Designing a minibinder against a Deinococcus response regulator

This site asks a binder to cover exposed leucines and a phenylalanine while accommodating the acids, lysines and polar loops around them. Burying the greasy groups is generally favorable, but charged and polar groups that lose their water need new partners. The target is a Deinococcus response regulator with a CheY-like receiver domain and a winged-helix DNA-binding domain, and the sequence here may cover just one domain.

Target sequence: MAAHRILLVEDNELDIELAQLVFQERGLDGQVAVARDGQEALDYLRRRGVFESRPEGHPALVLLDLNMPRVSGFQVLSSVKNDPDLRHVPIVVFSTSKVDRTACEELGADDYVPKPSSFEAFLSTMQDLTNTWLDHLSA

Starting minibinder, 90 residues: MPKRKTIKELLESTIVVLVTVRDKNGNIYLAEYGQFPDGDKYLTNLALERGDEPIRIMAILDKDGNVLSAKVDDPNYTLEDFIVKFKILR

Here is the predicted structure of the unmutated complex.
Amino acid sequence: MAAHRILLVEDNELDIELAQLVFQERGLDGQVAVARDGQEALDYLRRRGVFESRPEGHPALVLLDLNMPRVSGFQVLSSVKNDPDLRHVPIVVFSTSKVDRTACEELGADDYVPKPSSFEAFLSTMQDLTNTWLDHLSA
Amino acid sequence: MPKRKTIKELLESTIVVLVTVRDKNGNIYLAEYGQFPDGDKYLTNLALERGDEPIRIMAILDKDGNVLSAKVDDPNYTLEDFIVKFKILR
Repeated sequence: MAAHRILLVEDNELDIELAQLVFQERGLDGQVAVARDGQEALDYLRRRGVFESRPEGHPALVLLDLNMPRVSGFQVLSSVKNDPDLRHVPIVVFSTSKVDRTACEELGADDYVPKPSSFEAFLSTMQDLTNTWLDHLSA
Repeated sequence: MPKRKTIKELLESTIVVLVTVRDKNGNIYLAEYGQFPDGDKYLTNLALERGDEPIRIMAILDKDGNVLSAKVDDPNYTLEDFIVKFKILR
């Protein structure tokens, strides 16, 4: 079981695929965990449920979509940033609505990045995000 | 060998066309209908123009063009709010 540097919180199969292509280009295969709803994200971060046996440690980056079933991205963000053991974990919100920016900043998001709608712009934005947040942590 | 294509291969296999989409209220959107093949499936994205907050409609099609899944990436809408016909681009 490899330690995961990135937690991608996303339920959209297309966006997961596009993100995985960028991660593959960066040589991060096997270092990305995917959570498909907010509860899976919280279970991952707190090492509960199916993640009880995962290695200790926190991801270097959480990429969080707000539009998810069951436990919303806002609930994830609030839960993480109000938890003394987790609040230092970088969370970048990656979402389609700029209306949510102010709310995310008030809840403690480390950045808010609008999702582009086209394939090419999405890939470019993901490349920029990985460069910004993971370059100083690259081996 | 992993089955995942490169970014270059994805972009080379992607087809984008402009379409119009209507919603249930009669609003008309200019939309980018983008699609790429992924194994025996087609990953499809409709980017609808709506001022400064575009609406994304996403779908996965099988090799025959049947919709395996589709949804709107916006909490205020469901797929039934739109008149959309998904198809394999040629």

At the start, the binder's first helix lays I7, L10 and L11 against a patch that includes target L21 and L123. Its sheet presents F36, L43 and N45 to the surface around target L14 and F119, while binder R56, K71 and D73 form salt bridges with target D15, D11 and K115, respectively.

All structures and binding changes here are computed, not measured. Each trial mutates the baseline, meaning the best binder so far. Residues belong to the binder unless marked as the target's.

Trial 1. E32V with T44S is expected to hurt binding greatly. E32, on strand 2, only grazes target S118, and T44, on strand 3, only grazes target L14. The variant cannot be placed reliably on the target, and such marginal contacts do not explain why.

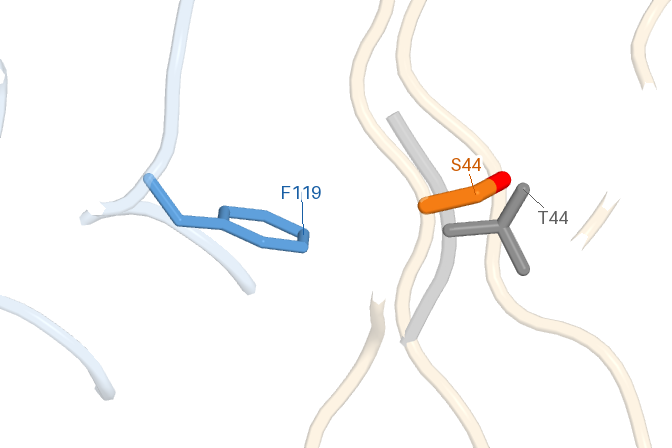
T44S near target F119, with the variant laid onto the baseline's pose, the old side chain gray, the new one orange and the target residue blue. Here and below, any dashes link polar atoms that lie close in one sampled model; a bond that most other predictions lack is treated as absent in the text.

Trial 2. I60V and D64N come out far behind in the prediction. I60, on strand 4, rests against target E13, and valine shortens it by one carbon. D64N removes a loop charge that has no lasting contact with the target. No dependable complex emerges, so the cause remains open.

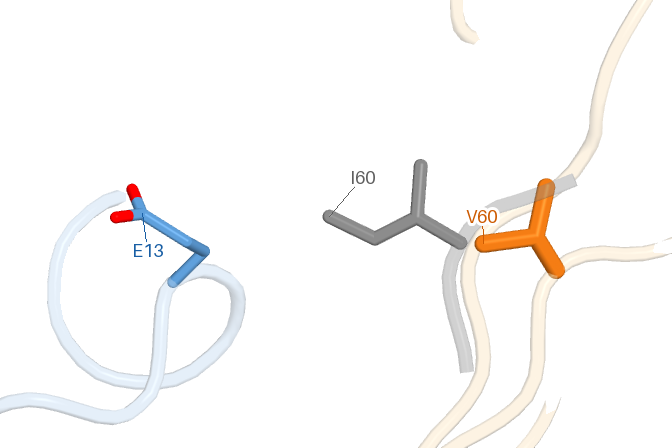
I60V beside target E13.

Trial 3. Together, E53R, D73W and P75N are expected to hurt badly. Of these loop residues, D73 is the most engaged: although close to target D15 and D65, it pairs with target K115 and hydrogen-bonds to target N67 and T96. E53 and P75 merely brush the surface. A bulky, neutral indole plausibly suits that polar site poorly, but the variant's placement is uncertain and the mutations cannot be separated.

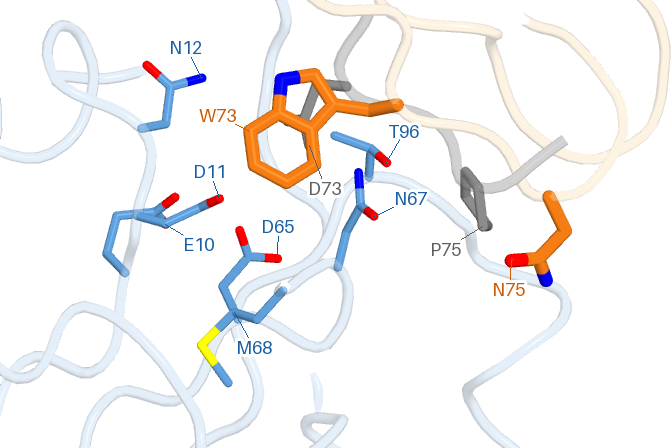
D73W and P75N laid onto the baseline's pose, among target residues including D11, D65, N67 and T96.

Trial 4. The prediction puts L11F, G34L and R56H far behind, with no convincing binding geometry. Histidine probably cannot maintain the salt bridge from R56, on strand 4, to target D15. The other mutations add bulk where L11 meets target E120 and L123 and where G34 approaches target F119, so crowding is also possible.

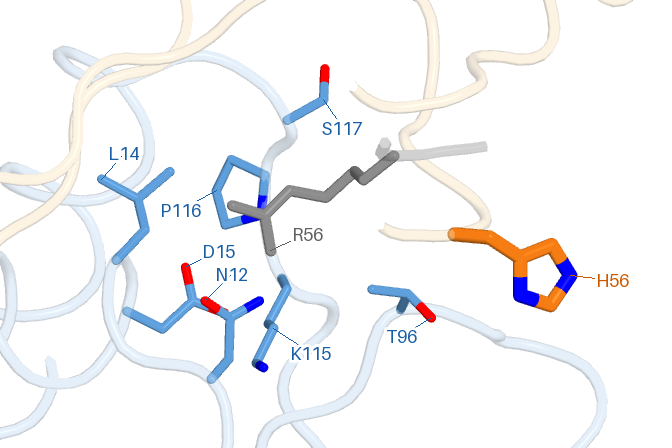
R56H superimposed on the baseline's pose, with target residues including D15, K115, P116 and S117.

Trial 5. L10Q, L43T and D74N are expected to hurt severely. In the baseline, L10 covers target L21, L43 lies against target L14 and E17, and D74 skims target N67. The variant has no trustworthy pose, but replacing both leucines with polar residues likely sacrifices hydrophobic packing.

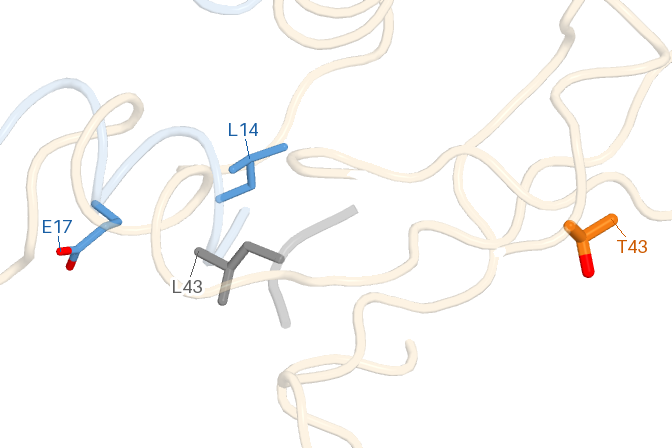
L43T laid onto the baseline's pose, beside target L14 and E17.

Trial 6. A31G paired with I60V falls far behind in the prediction. A31, on strand 2, makes no sustained target contact, while I60 meets target E13. Both side chains shrink, and the complex becomes uncertain. Valine 60 also appears in trial 2, but neither trial tests it alone.

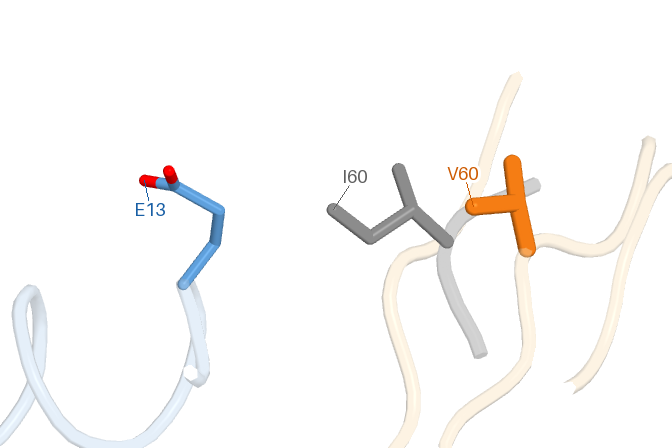
I60V shown with target E13.

Trial 7. G34E, N45L and I60V come out far ahead in the prediction and become the baseline. Where glycine hardly reaches target F119, E34 packs against target S118 and F119 and hydrogen-bonds to the latter's backbone. On strand 3, L45 gives up asparagine's contact with target L14 and its hydrogen bond to the target S117 backbone, and sits against target S118 and F119. V60 still meets target E13. Elsewhere, L11 reaches target F119 and R56 bonds to the target P116 backbone, although F36 leaves target L14. The likely gain is a better enclosed phenylalanine with a partner for its backbone amide, but no single mutation can claim it.

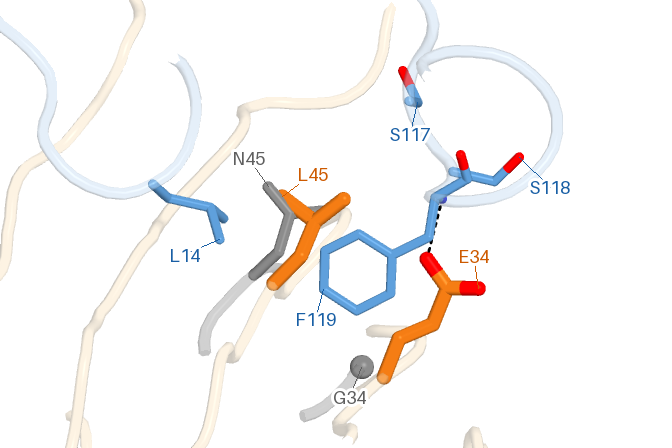
N45L and G34E with target L14, S117, S118 and F119.

Trial 8. N25K, R50K and M58G are expected to hurt a great deal. Glycine removes the strand 4 side chain that covers target N12 and L14. In the loops, R50K keeps a positive charge at a position near target K98, and N25 has no regular partner. With no reliable structure for the variant, the loss cannot be assigned.

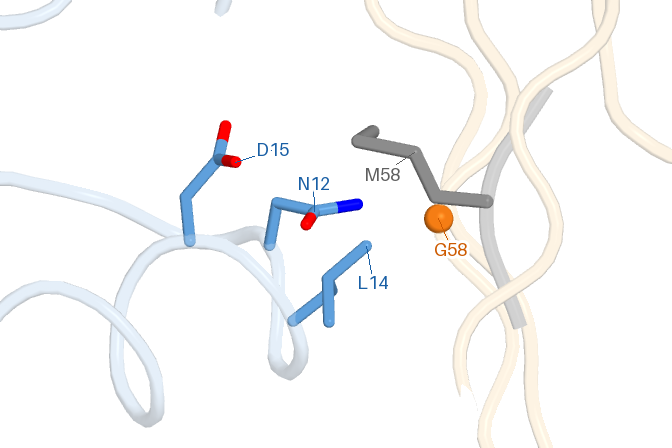
M58G overlaid on the baseline's pose, with target N12, L14 and D15.

Trial 9. K5R, L10R and D38Y land far behind in the prediction. R10 and Y38 both pack against target L21, R5 loses lysine's faint contact there, and the acid facing target E17 is gone. Bringing a charged arginine onto a hydrophobic patch may cost more than the added packing returns.

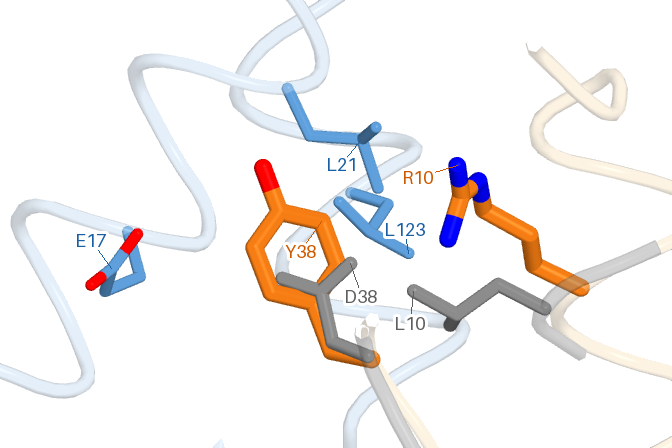
D38Y and L10R with target E17, L21 and L123.

Trial 10. T20I plus P54I is expected to hurt markedly. Position 20, on strand 1, stays out of the interface, while I54 retains little of proline's contact with target S117. R56 also loses its bond to the target P116 backbone, and K71 its packing against target N12. This edge of the interface seems to loosen, though either mutation could be responsible.

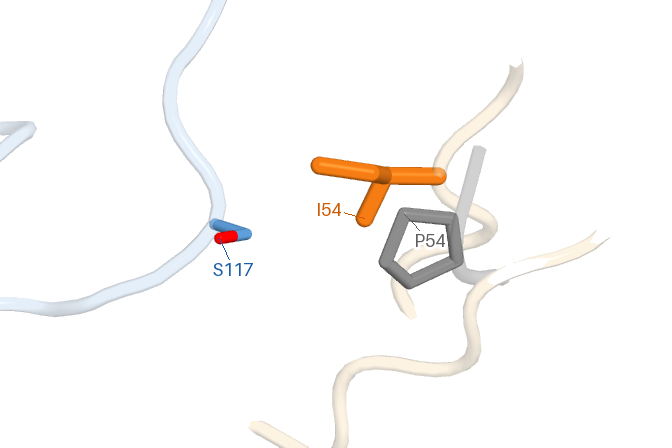
P54I beside target S117.

Trial 11. With L45Y and A47Q, the design drops far behind in the prediction and has no well-defined pose. Both strand 3 side chains grow, where L45 fits against target S118 and F119 and A47 just reaches target S117. There may be too little room for larger, more polar groups.

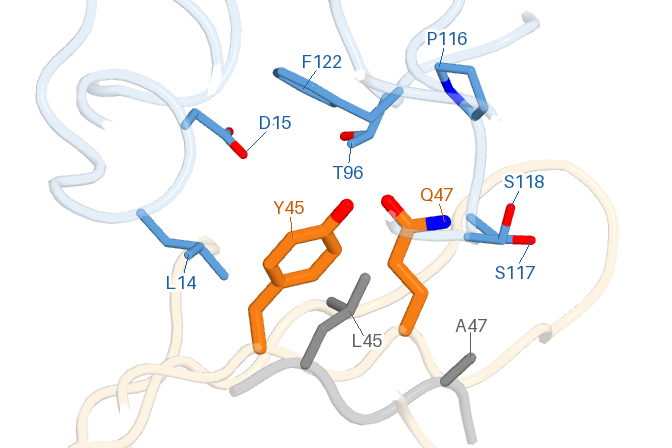
L45Y and A47Q among target residues including L14, P116, S117, S118 and F122.

Trial 12. A31G with M58G is expected to help, and both are carried forward. Position 31 still has no steady partner. G58 loses methionine's packing against target N12 and only grazes target L14, but L45 now reaches that leucine. Removing bulk may let the sheet settle differently. Each mutation has already appeared in a losing combination, so the accompanying residues apparently matter.

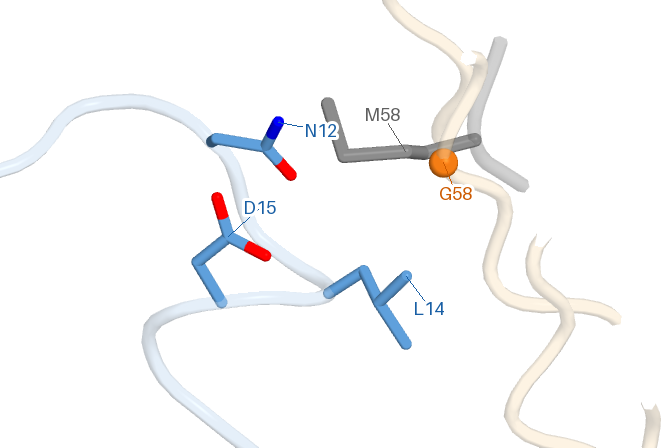
M58G with target N12, L14 and D15.

Trial 13. T44S and P54I come out about level in the prediction, so the baseline stands. S44, like threonine, skims target L14 and F119. I54 trades packing against target S117 for a backbone hydrogen bond to target K98, while E53 gains a salt bridge to that lysine and D74 a backbone bond to target N67. These extra polar contacts bring no net predicted benefit.

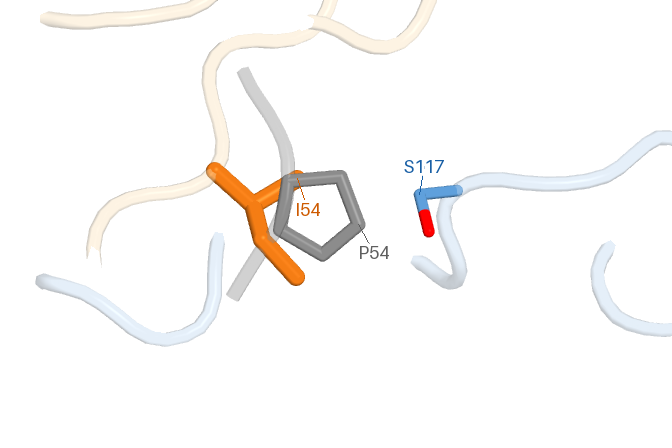
P54I shown with target S117.

Trial 14. The combination of L11R, L45V and V60M is expected to hurt heavily. R11 forms a salt bridge with target E120 but abandons target F119 and L123. The shorter V45 loses target S118, and M60 extends to target E17. L10 and F36 also come off target L21. One exposed ion pair is probably poor compensation for so much hydrophobic contact.

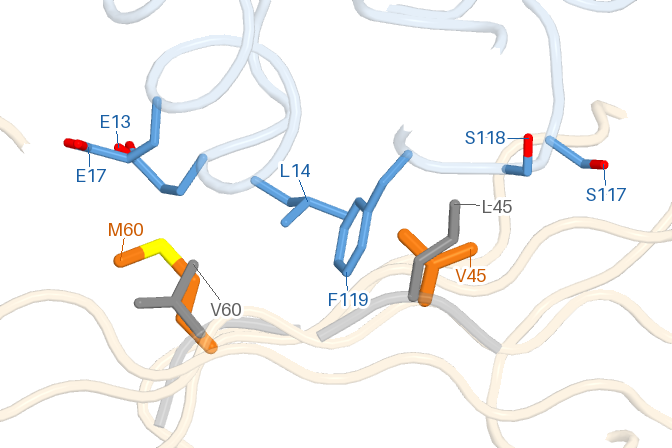
L45V and V60M with target E13, L14, E17, S117, S118 and F119.

Trial 15. P54I, K63E and N66K leave predicted binding essentially unchanged and are not kept. I54 again exchanges target S117 for a backbone bond to target K98, and the charge changes lie outside the interface. Isoleucine looks tolerable here, which suggests that the loss in trial 10 involves T20I or that earlier baseline.

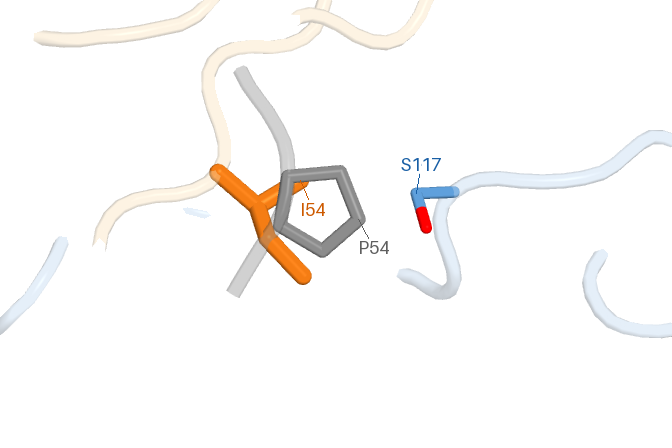
The P54I mutation and target S117.

Trial 16. E34M and A59R finish far behind in the prediction, without a credible docked arrangement. Methionine cannot reproduce glutamate's hydrogen bond to the target F119 backbone. Arginine also puts a long, charged side chain on strand 4, where A59 scarcely meets target L14. Either change could account for the loss.

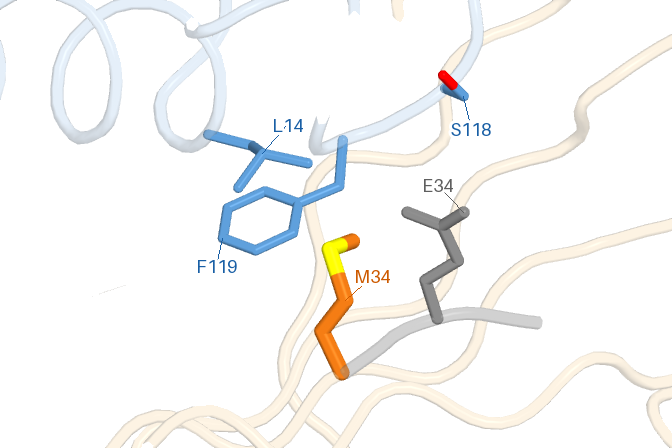
E34M with target L14, S118 and F119.

Trial 17. D38A with V60M is expected to make little difference, and the baseline stays. Alanine removes the strand 2 charge near target E17 and makes no lasting contact. M60 keeps valine's contacts with target E13 and L14 and adds target E17, while L43 gains target L18. Unless the effects cancel, the repulsion is mild and methionine acceptable, pointing to L11R or L45V in trial 14.

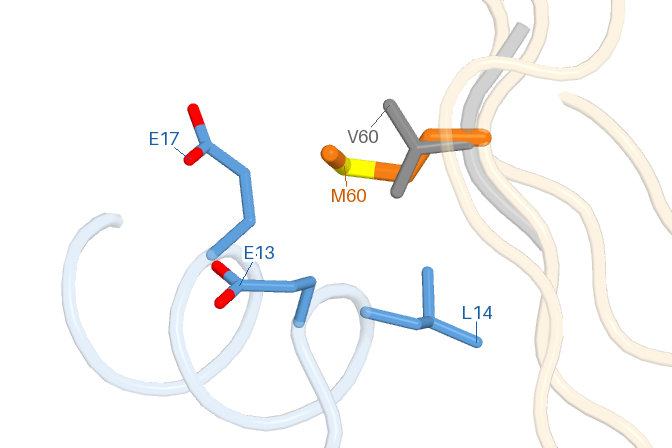
V60M with target E13, L14 and E17.

Trial 18. E32V and R50K put the design far behind in the prediction, and its position on the target is unresolved. E32 has no persistent contact, while R50 lies against target K98 despite their like charges. Both mutations appear in earlier losses, but never alone, and the contacts offer no clear explanation.

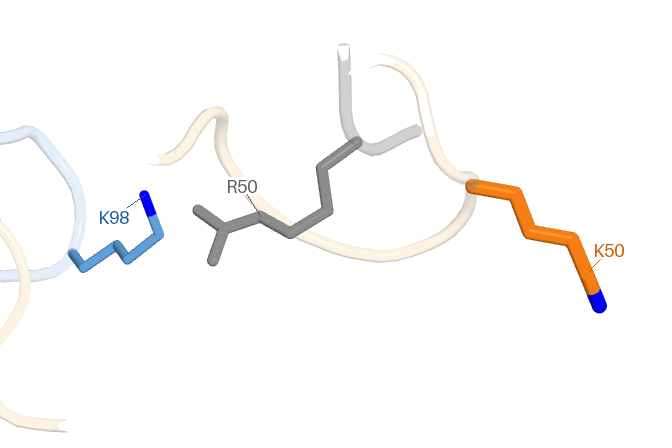
R50K laid onto the baseline's pose, beside target K98.

Trial 19. D38N, R50A and D73E are expected to hurt sharply, leaving no reliable pose. The first two remove like charges near target E17 and K98, although alanine also removes the side chain that packs against that lysine. D73 touches target T96 and pairs with target K115, so a longer acid might disturb that pairing or press toward target D15 and D65.

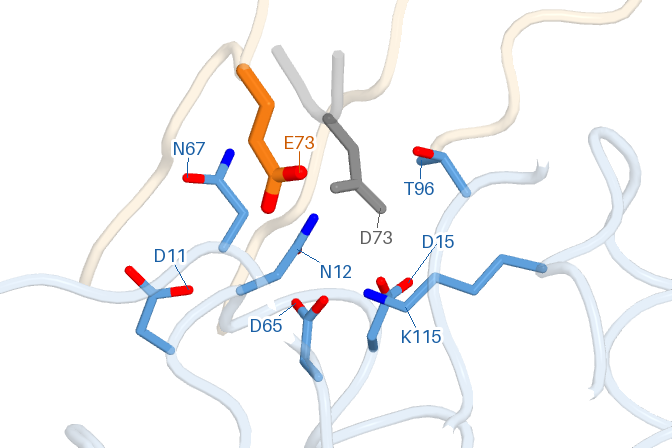
D73E superimposed on the baseline's pose, with target residues including D15, D65, T96 and K115.

The best design is the baseline from trial 12, carrying A31G, G34E, N45L, M58G and I60V. It comes out far ahead of the start in the prediction, and its interface is modelled with confidence.

Final sequence: MPKRKTIKELLESTIVVLVTVRDKNGNIYLGEYEQFPDGDKYLTLLALERGDEPIRIGAVLDKDGNVLSAKVDDPNYTLEDFIVKFKILR

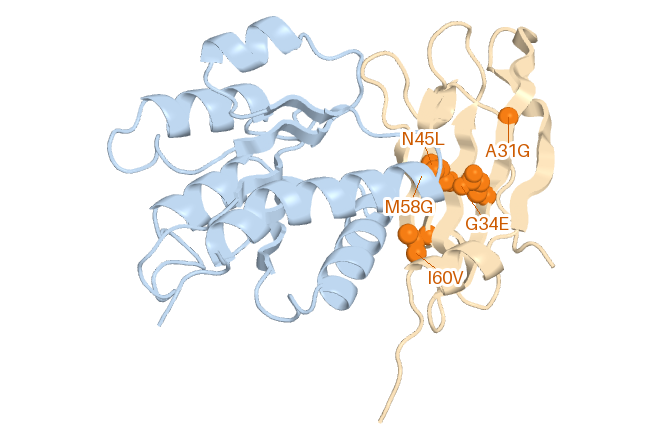
The whole final complex, with the target pale blue, the binder pale orange and the side chains that differ from the start as orange spheres.

The predictions favor a hydrophobic face over target L14, L18, L21, F119 and L123, supplied by binder I7, L10, L11, F36, L43 and L45. Around target F119, they favor leucine at 45 together with a glutamate at 34 that can accept a backbone hydrogen bond. Glycine at 58 is favored in company with glycine at 31, while position 60 appears to accept valine or methionine and position 54 proline or isoleucine. At the polar edge, the preferred design keeps R56, K71 and D73 paired with target D15, D11 and K115.

The combinations to avoid are those that put polar or charged residues in place of the interface leucines, enlarge 45 and 47 together, or replace E34, R56 or D73. These are inferences, since every trial changes several residues. Adding a salt bridge or removing a like-charge neighbor does not reliably improve predicted binding, so preserving the hydrophobic fit and its existing polar partners comes first.